The binder covered a patch of flavodoxin built mostly from loops, where exposed tryptophans and a tyrosine lie beside stretches rich in glycine, serine and threonine. All structures and changes in binding described here were computed, not measured.

Target sequence: MNKPLVAYFSASGTTAKAAAVLAQATKADIYEIVPETPYTPADLDWTDRSSRTTKEKNDPSFRPAIGSKSLDVSPYDTIYLGFPIWWYTAPSIIKTFLESHDFSGKTIVLFATSGGSGLGSTAKDLQPSCPGATIKSGKLLNGRQTVESATKWLNSFK

Starting minibinder, 92 residues: QEELLKFFKEIFELMKKLMDEFEKQGGLGDKNYKTIKKAVREKYRDRFEKLTKKEAEALMAFFEEKMKGLSEKQAKLIYKVIYSIFFIEEYE

Co-folded model of the target and the binder:
Amino acid sequence: MNKPLVAYFSASGTTAKAAAVLAQATKADIYEIVPETPYTPADLDWTDRSSRTTKEKNDPSFRPAIGSKSLDVSPYDTIYLGFPIWWYTAPSIIKTFLESHDFSGKTIVLFATSGGSGLGSTAKDLQPSCPGATIKSGKLLNGRQTVESATKWLNSFK
Amino acid sequence: QEELLKFFKEIFELMKKLMDEFEKQGGLGDKNYKTIKKAVREKYRDRFEKLTKKEAEALMAFFEEKMKGLSEKQAKLIYKVIYSIFFIEEYE
Repeated sequence: MNKPLVAYFSASGTTAKAAAVLAQATKADIYEIVPETPYTPADLDWTDRSSRTTKEKNDPSFRPAIGSKSLDVSPYDTIYLGFPIWWYTAPSIIKTFLESHDFSGKTIVLFATSGGSGLGSTAKDLQPSCPGATIKSGKLLNGRQTVESATKWLNSFK
Repeated sequence: QEELLKFFKEIFELMKKLMDEFEKQGGLGDKNYKTIKKAVREKYRDRFEKLTKKEAEALMAFFEEKMKGLSEKQAKLIYKVIYSIFFIEEYE
């Protein structure tokens, strides 16, 4: 039996709550992608042109370092990959995560939280970072999630 | 294009109405910001999720122009609400 992995980045805690529910619904292992340098409230100020997140958005080659413990992805066939949507795509640290591991032959299912935007073309944007993986644009998990609502999505998704 | 502009105008008019009402009642603060954000998000949830990146950028340009005719407090509040919907996940 191949247990899935729920891997996520969360800046504000909103994605973390969705990831926890999804991990319960799938009986997955859970892994937090923790930046080596945590984001401060000032870093998250998109109204400031000099803020860290604004600088990261403007440099498509930037790869924020991951500070969380190394992960062995080899046991997992399916990875649920979660993040807040920033500027219509995944935060750059998601590319760091994908490029740090071999996901060839694996299925990656995206989920996201946002202020109101959808996943759009994020799967296409991430594909170069995980050659050989199948990336599926999954679901926007905004609002209150329960094990029941997550299970309903997973059943219809399959 | 004309439907998109009409949508932007609807959002602006809703926000302006709410901001004006709150200022009459004592001003604009964090509580009022959250109330306005919730109202806009709930009324237009499906439409926001379906906007393309190009359409969202057009919405931002529309609002940046409208903000020039507003007080500093109102302009700042509109900016925070609109950016939180399109560009960042907000703290809750």

At the start, the binder's fourth helix laid Y83, F86 and F87 against the aromatic patch of target W46, W87 and Y88. The binder's tail placed E89 by target T14, P84 and T113. Each design was made from the running best and compared with it.

## Design 1: F48S/E89R

F48S/E89R came out far behind in the prediction, and the complex could not be modelled reliably. Binder F48, in helix 2, had only grazed target G116 and S117, whereas E89 had hydrogen-bonded to target T113. A long, positive arginine may fit poorly where a carboxylate had served, though the lost phenyl ring could also have mattered.

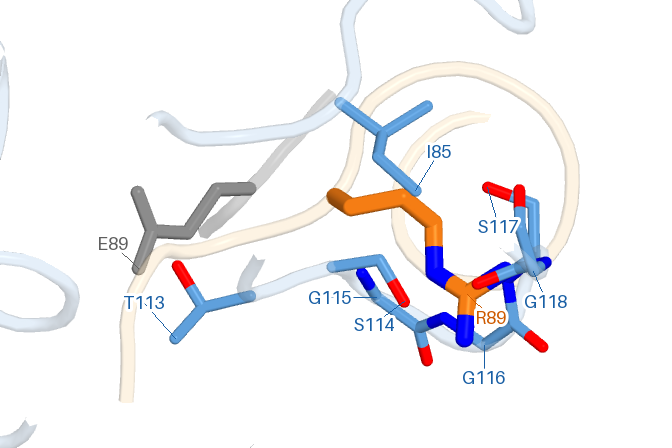
E89R near target T113 and S114, with the variant laid onto the earlier pose, the old side chain gray, the new one orange and target residues blue. Each close-up shows one of several predicted models, with close polar atoms joined by dashes; some don't hold up in repeat predictions, and the text doesn't count them.

## Design 2: R41K/Y79F/F86Y

Predicted binding was weaker with R41K/Y79F/F86Y. Binder R41 and Y79 had been marginal contacts of target G115 and W46, respectively, while F86 had rested against target Y88. All three mutations were conservative, yet the binder's placement became uncertain, leaving no contacts to explain the loss.

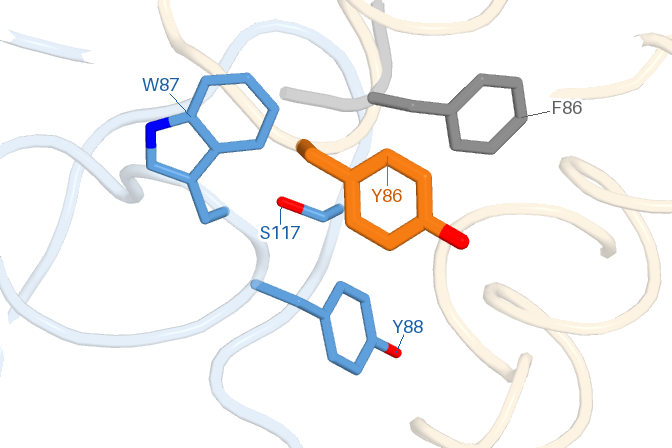
F86Y with target W87, Y88 and S117.

## Design 3: E49Q/Y91F

The modelled interface deteriorated with E49Q/Y91F. Binder E49, in helix 2, had leaned on target L140, and Y91, in the tail, on target S12 and L44. The mutations kept roughly the same shapes but removed a charge and a hydroxyl. Either group may have mattered, but there was no dependable model to tell.

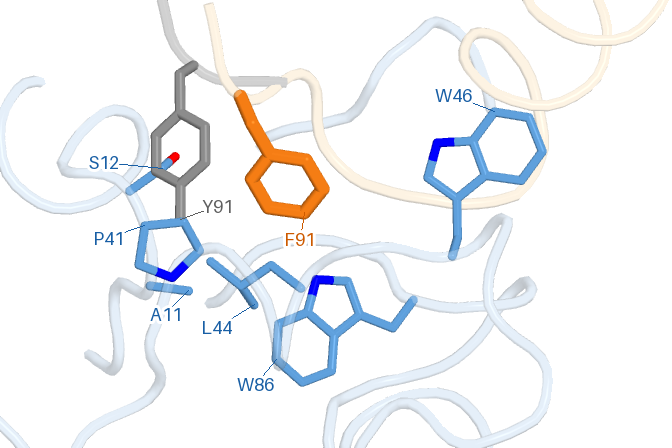
Y91F with target S12, L44, W46 and their neighbors.

## Design 4: Y79K

Y79K was predicted to be neutral, and the running best was retained. The tyrosine in binder helix 4 had brushed target W46, and the lysine brushed T47 instead. Binder F87 meanwhile traded contact with target Y88 for W46. Position 79 appeared peripheral enough to accept a flexible, charged side chain.

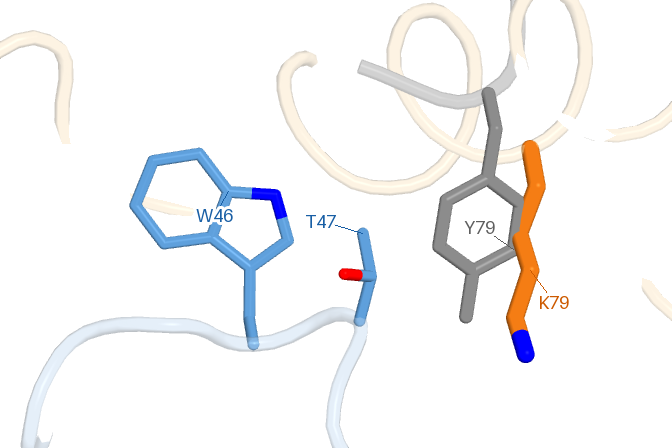
Y79K with target W46 and T47.

## Design 5: E49D/F87V

E49D/F87V was predicted to be strongly deleterious and gave no trustworthy arrangement of the two chains. Binder F87 had lain against target W87 and Y88, with a backbone hydrogen bond to W87. Valine offers less surface to these rings and is less suited to a helix. Aspartate also shortened the side chain that had met target L140, so the cause remained open.

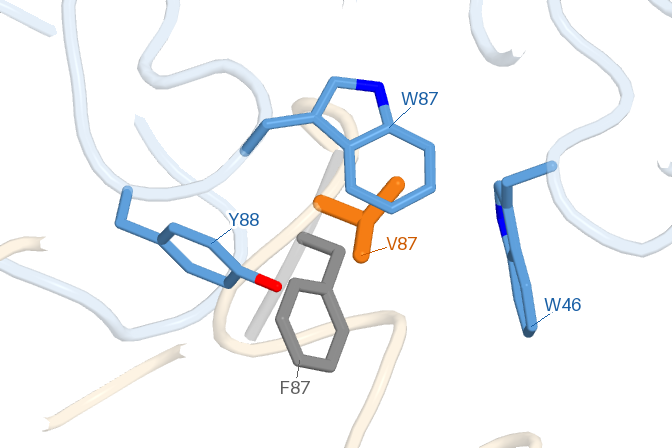
F87V with target W46, W87 and Y88.

## Design 6: E49A/F87H/E89F

With E49A/F87H/E89F, the binder came out behind in the prediction, its position on the target unresolved. Alanine trimmed the side chain beside target L140, and histidine put a smaller, more polar ring where the aromatic patch had been. Phenylalanine could not reproduce the side-chain hydrogen bonding available to E89 at target T113. Any of these could have contributed.

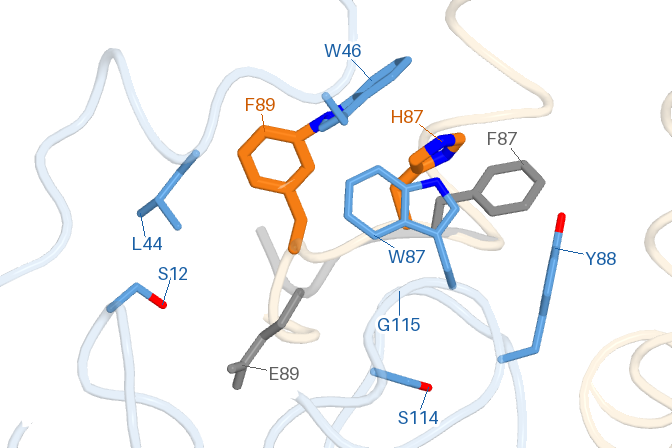
E89F and F87H with target S12, W46, W87, Y88 and nearby residues.

## Design 7: Y83E/E89T/Y91L

Y83E/E89T/Y91L weakened predicted binding, and again no reliable complex emerged. Binder Y83 had met target W46 and W87, broad rings that a charged glutamate would be expected to cover poorly. Threonine may have been too short to replace E89 at target T113, and leucine removed the ring beside target S12 and L44.

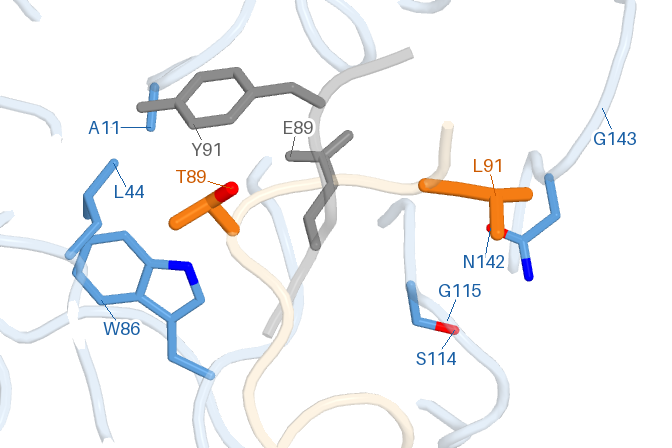
E89T and Y91L with target L44, W86, S114, G115 and surrounding residues.

## Design 8: K37Y/I82M

K37Y/I82M came out ahead in the prediction and became the running best. Neither original residue had held a steady contact with the target. Y37, in binder helix 2, now hydrogen-bonded to the backbone of target G115, while M82, in helix 4, still made no lasting contact. Glycine leaves its backbone accessible, which plausibly suited the tyrosine hydroxyl, though the mutations were not tested separately.

Elsewhere, binder F48 gained a backbone hydrogen bond to target Y88, and binder L51 settled against that ring as F87 left it. Binder F86 gained a backbone hydrogen bond with target W87.

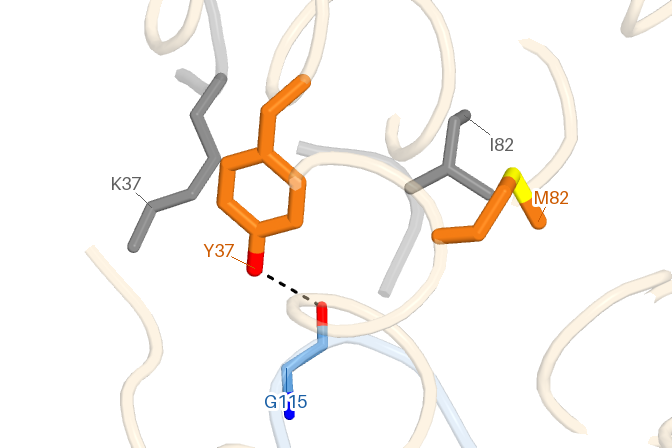
K37Y and I82M with target G115.

## Design 9: E64L/F86H/E90S

E64L/F86H/E90S was predicted to be deleterious. Binder position 64, in helix 3, made no steady contact as either residue. H86 kept the backbone bond to target W87 and the contact with Y88, and added packing against W87 and a hydrogen bond to Y88. S90 skimmed much the same loops as E90, except for target S12, and binder E89 gained a bond to the target T15 backbone. These mostly added contacts did not explain the decline.

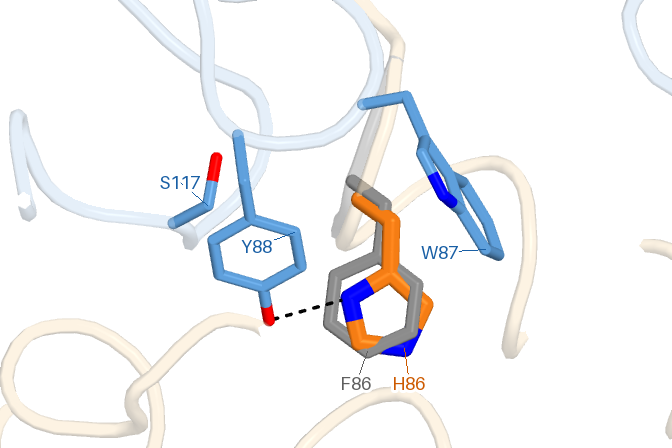
F86H with target W87, Y88 and S117.

## Design 10: F48L/M60N

Predicted binding weakened with F48L/M60N. The backbone hydrogen bond from binder F48 to target Y88 disappeared, and L48 only grazed target Y88, G116 and S117. Since leucine has the same backbone, the ring may have helped to position helix 2. Binder position 60 had no steady target contact either way, but a polar asparagine could have unsettled helix 3.

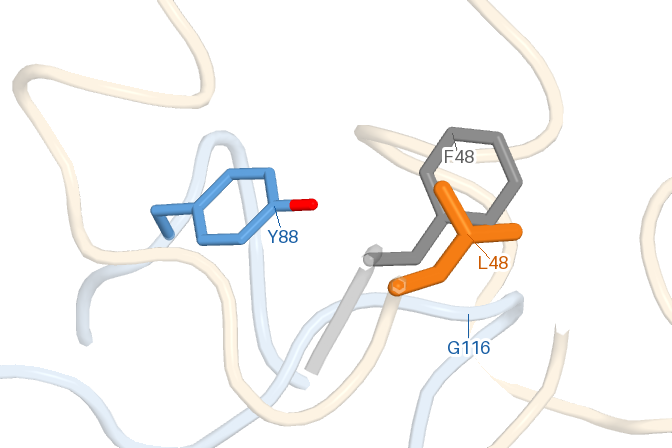
F48L with target Y88 and G116.

## Design 11: F86H

F86H on its own came out behind in the prediction. As in design 9, histidine retained the phenylalanine's contacts while also lying against target W87 and hydrogen-bonding to Y88. The extra contacts therefore brought no net benefit in this background. One possible reason is that burying a polar ring cost more than the new bond returned.

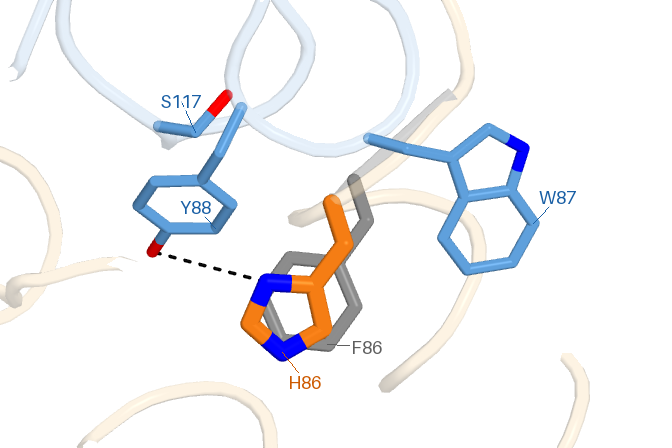
F86H beside target W87, Y88 and S117.

## Design 12: I11V/Y91E

I11V/Y91E made the modelled interface deteriorate. Binder position 11, in helix 1, lacked steady target contact before and after. In the running best, Y91 lay against target N142, whereas E91 merely brushed T14. Binder E90 gained backbone hydrogen bonds to target T14 and S114, but Y79 lost its hold on target T47. The lost packing may have outweighed the new bonds, or valine may have weakened the binder's fold.

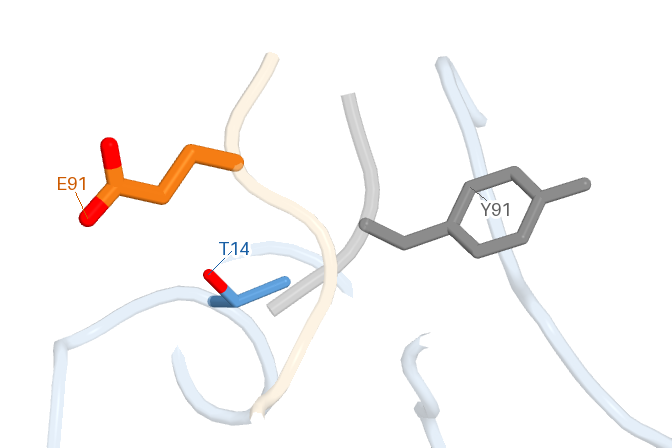
Y91E near target T14, with the old binder laid onto the new pose.

## Design 13: F86H/I88G/Y91D

Predicted binding was stronger with F86H/I88G/Y91D, and all three mutations were carried forward. H86 made the same contacts with target W87 and Y88 as in design 11. Binder G88, just past helix 4, kept the backbone hydrogen bond that I88 had formed with target G115, while D91 gave up the contact with target N142. Binder E89 gained a hydrogen bond to target T113 and contact with S114, and E90 bonded backbone to backbone with S114. The bond from binder F48 to target Y88 was lost.

Because F86H alone had been deleterious, the gain presumably depended on one or both tail mutations. Glycine's flexibility may have let the tail settle along the target loop.

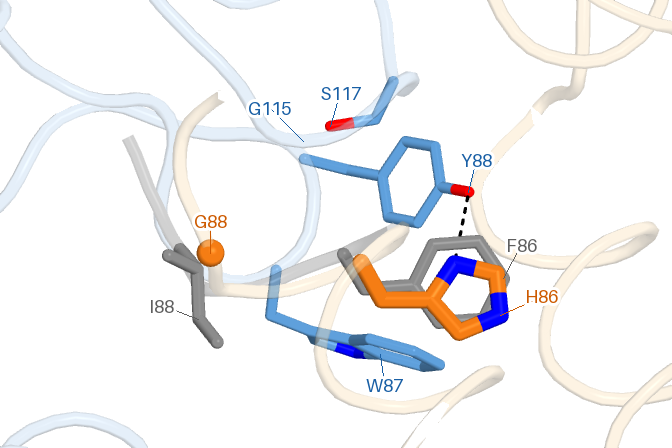
F86H and I88G with target W87, Y88, G115 and S117.

## Design 14: A56G

A56G was predicted to be beneficial and joined the running best. The alanine in binder helix 3 had pressed against target W87 and Y88, whereas glycine only skimmed them, and binder K53 lost its contact with W87. Less contact does not itself explain a gain. Removing the methyl group may have relieved crowding against the rings.

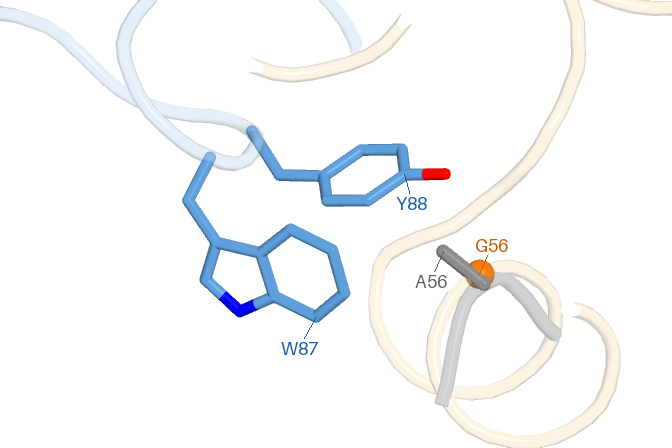
A56G with target W87 and Y88.

## Design 15: K73A/F87L

The modelled interface deteriorated sharply with K73A/F87L. Binder position 73, in helix 4, had no steady contact in either form. F87 had nestled among target W46, K57, W86 and W87, but leucine reached only W46 and W86 of these. The backbone bond to target G115 passed from binder G88 to L87, with G88 bonding to target I85 instead. Binder I85 lost its packing against target G116, and E89 its bond to T113. The smaller side chain probably let the tail slip, although K73A was not tested separately.

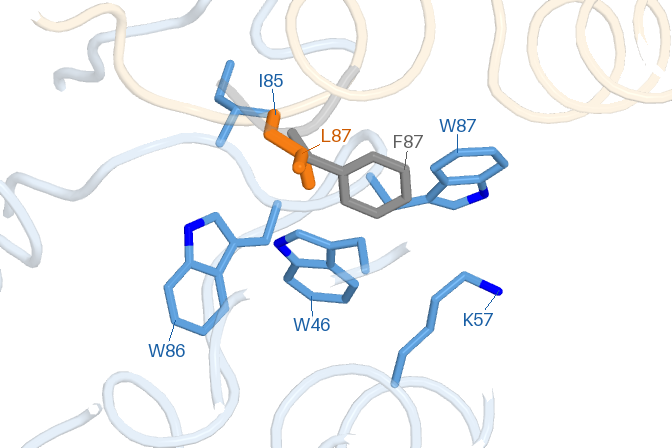
F87L with target W46, K57, I85, W86 and W87.

## Design 16: F48L/E90S

Predicted binding was much weaker with F48L/E90S. Binder L48, like F48, only brushed target G116, S117 and G118. E90 had lain against target N142 and bonded to the S114 backbone, but S90 held no steady contact. Binder I85 also lost its backbone bonds with target G116 and S117, and E89 its packing against T113. A new contact between binder R41 and target G115 evidently did not compensate for this loosening.

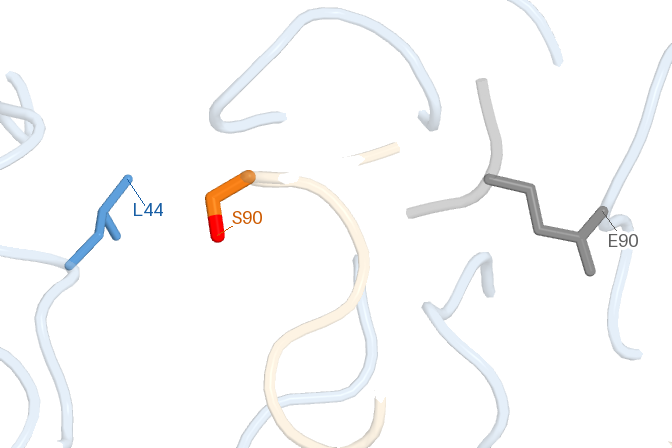
E90S near target L44, with the old binder laid onto the new pose.

## Design 17: F48L/L59M/E90S

F48L/L59M/E90S fell far behind in the prediction. Binder position 48 remained a glancing contact, and position 59, in helix 3, had no lasting one. S90 kept the backbone bond with target S114 and added one to T14, but lacked the contact with N142. Binder E89 left target T113 and S114 and bonded to the A11 backbone. As in design 16, E89 was displaced from T113, suggesting that F48, E90 or both helped to seat the tail.

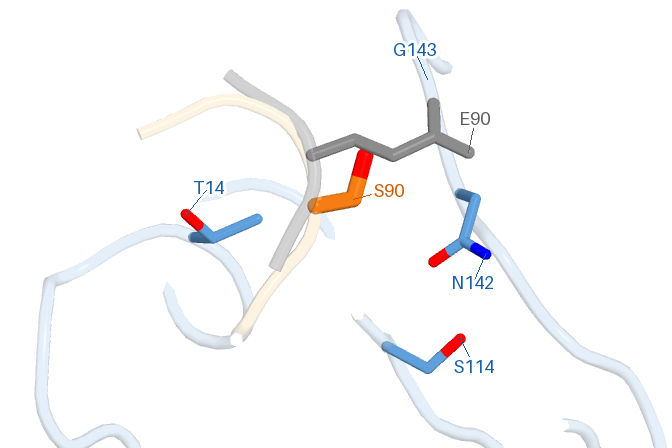
E90S with target T14, S114, N142 and G143.

## What the predictions favored

The best design overall was design 14, carrying K37Y/A56G/I82M/F86H/I88G/Y91D. It came out far ahead of the start in the prediction, with a confidently modelled interface.

Its sequence: QEELLKFFKEIFELMKKLMDEFEKQGGLGDKNYKTIYKAVREKYRDRFEKLTKKEGEALMAFFEEKMKGLSEKQAKLIYKVMYSIHFGEEDE

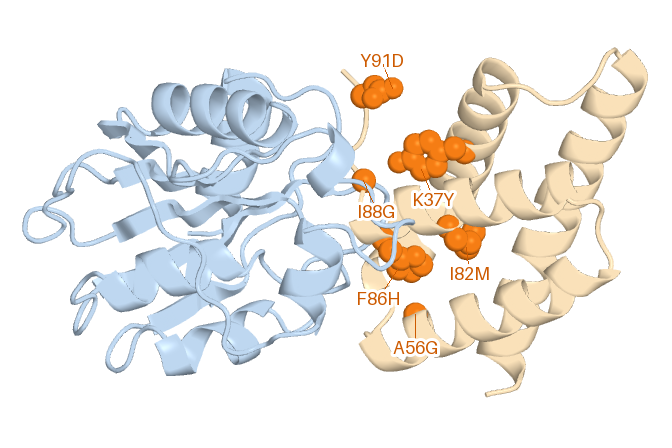
The whole final complex, with the target pale blue, the binder pale orange and side chains that differ from the start as orange spheres.

On the aromatic side of the site, the predictions favored rings on binder helix 4: F87 among target W46, K57, W86 and W87, and Y83 against target W46 and T47. Facing target W87 and Y88, binder position 56 did better as glycine than as alanine. H86 hydrogen-bonded to target Y88, but came out ahead only alongside I88G/Y91D.

Along the target loop from S114 to S117, the models favored backbone pairing through binder E49, I85, G88 and E90, with tyrosine at binder position 37 bonding to target G115. Binder E89 anchored the tail through hydrogen bonds to target S12, T15 and T113, while E90 lay against target N142.

The predictions argued against shrinking binder F48, F87 or E90 and against replacing E49, Y83 or E89, although each was changed only in combination with other mutations. They also gave no reason to pursue extra contacts for their own sake: F86H alone added some and was predicted to weaken binding, while A56G shed some and was predicted to strengthen it.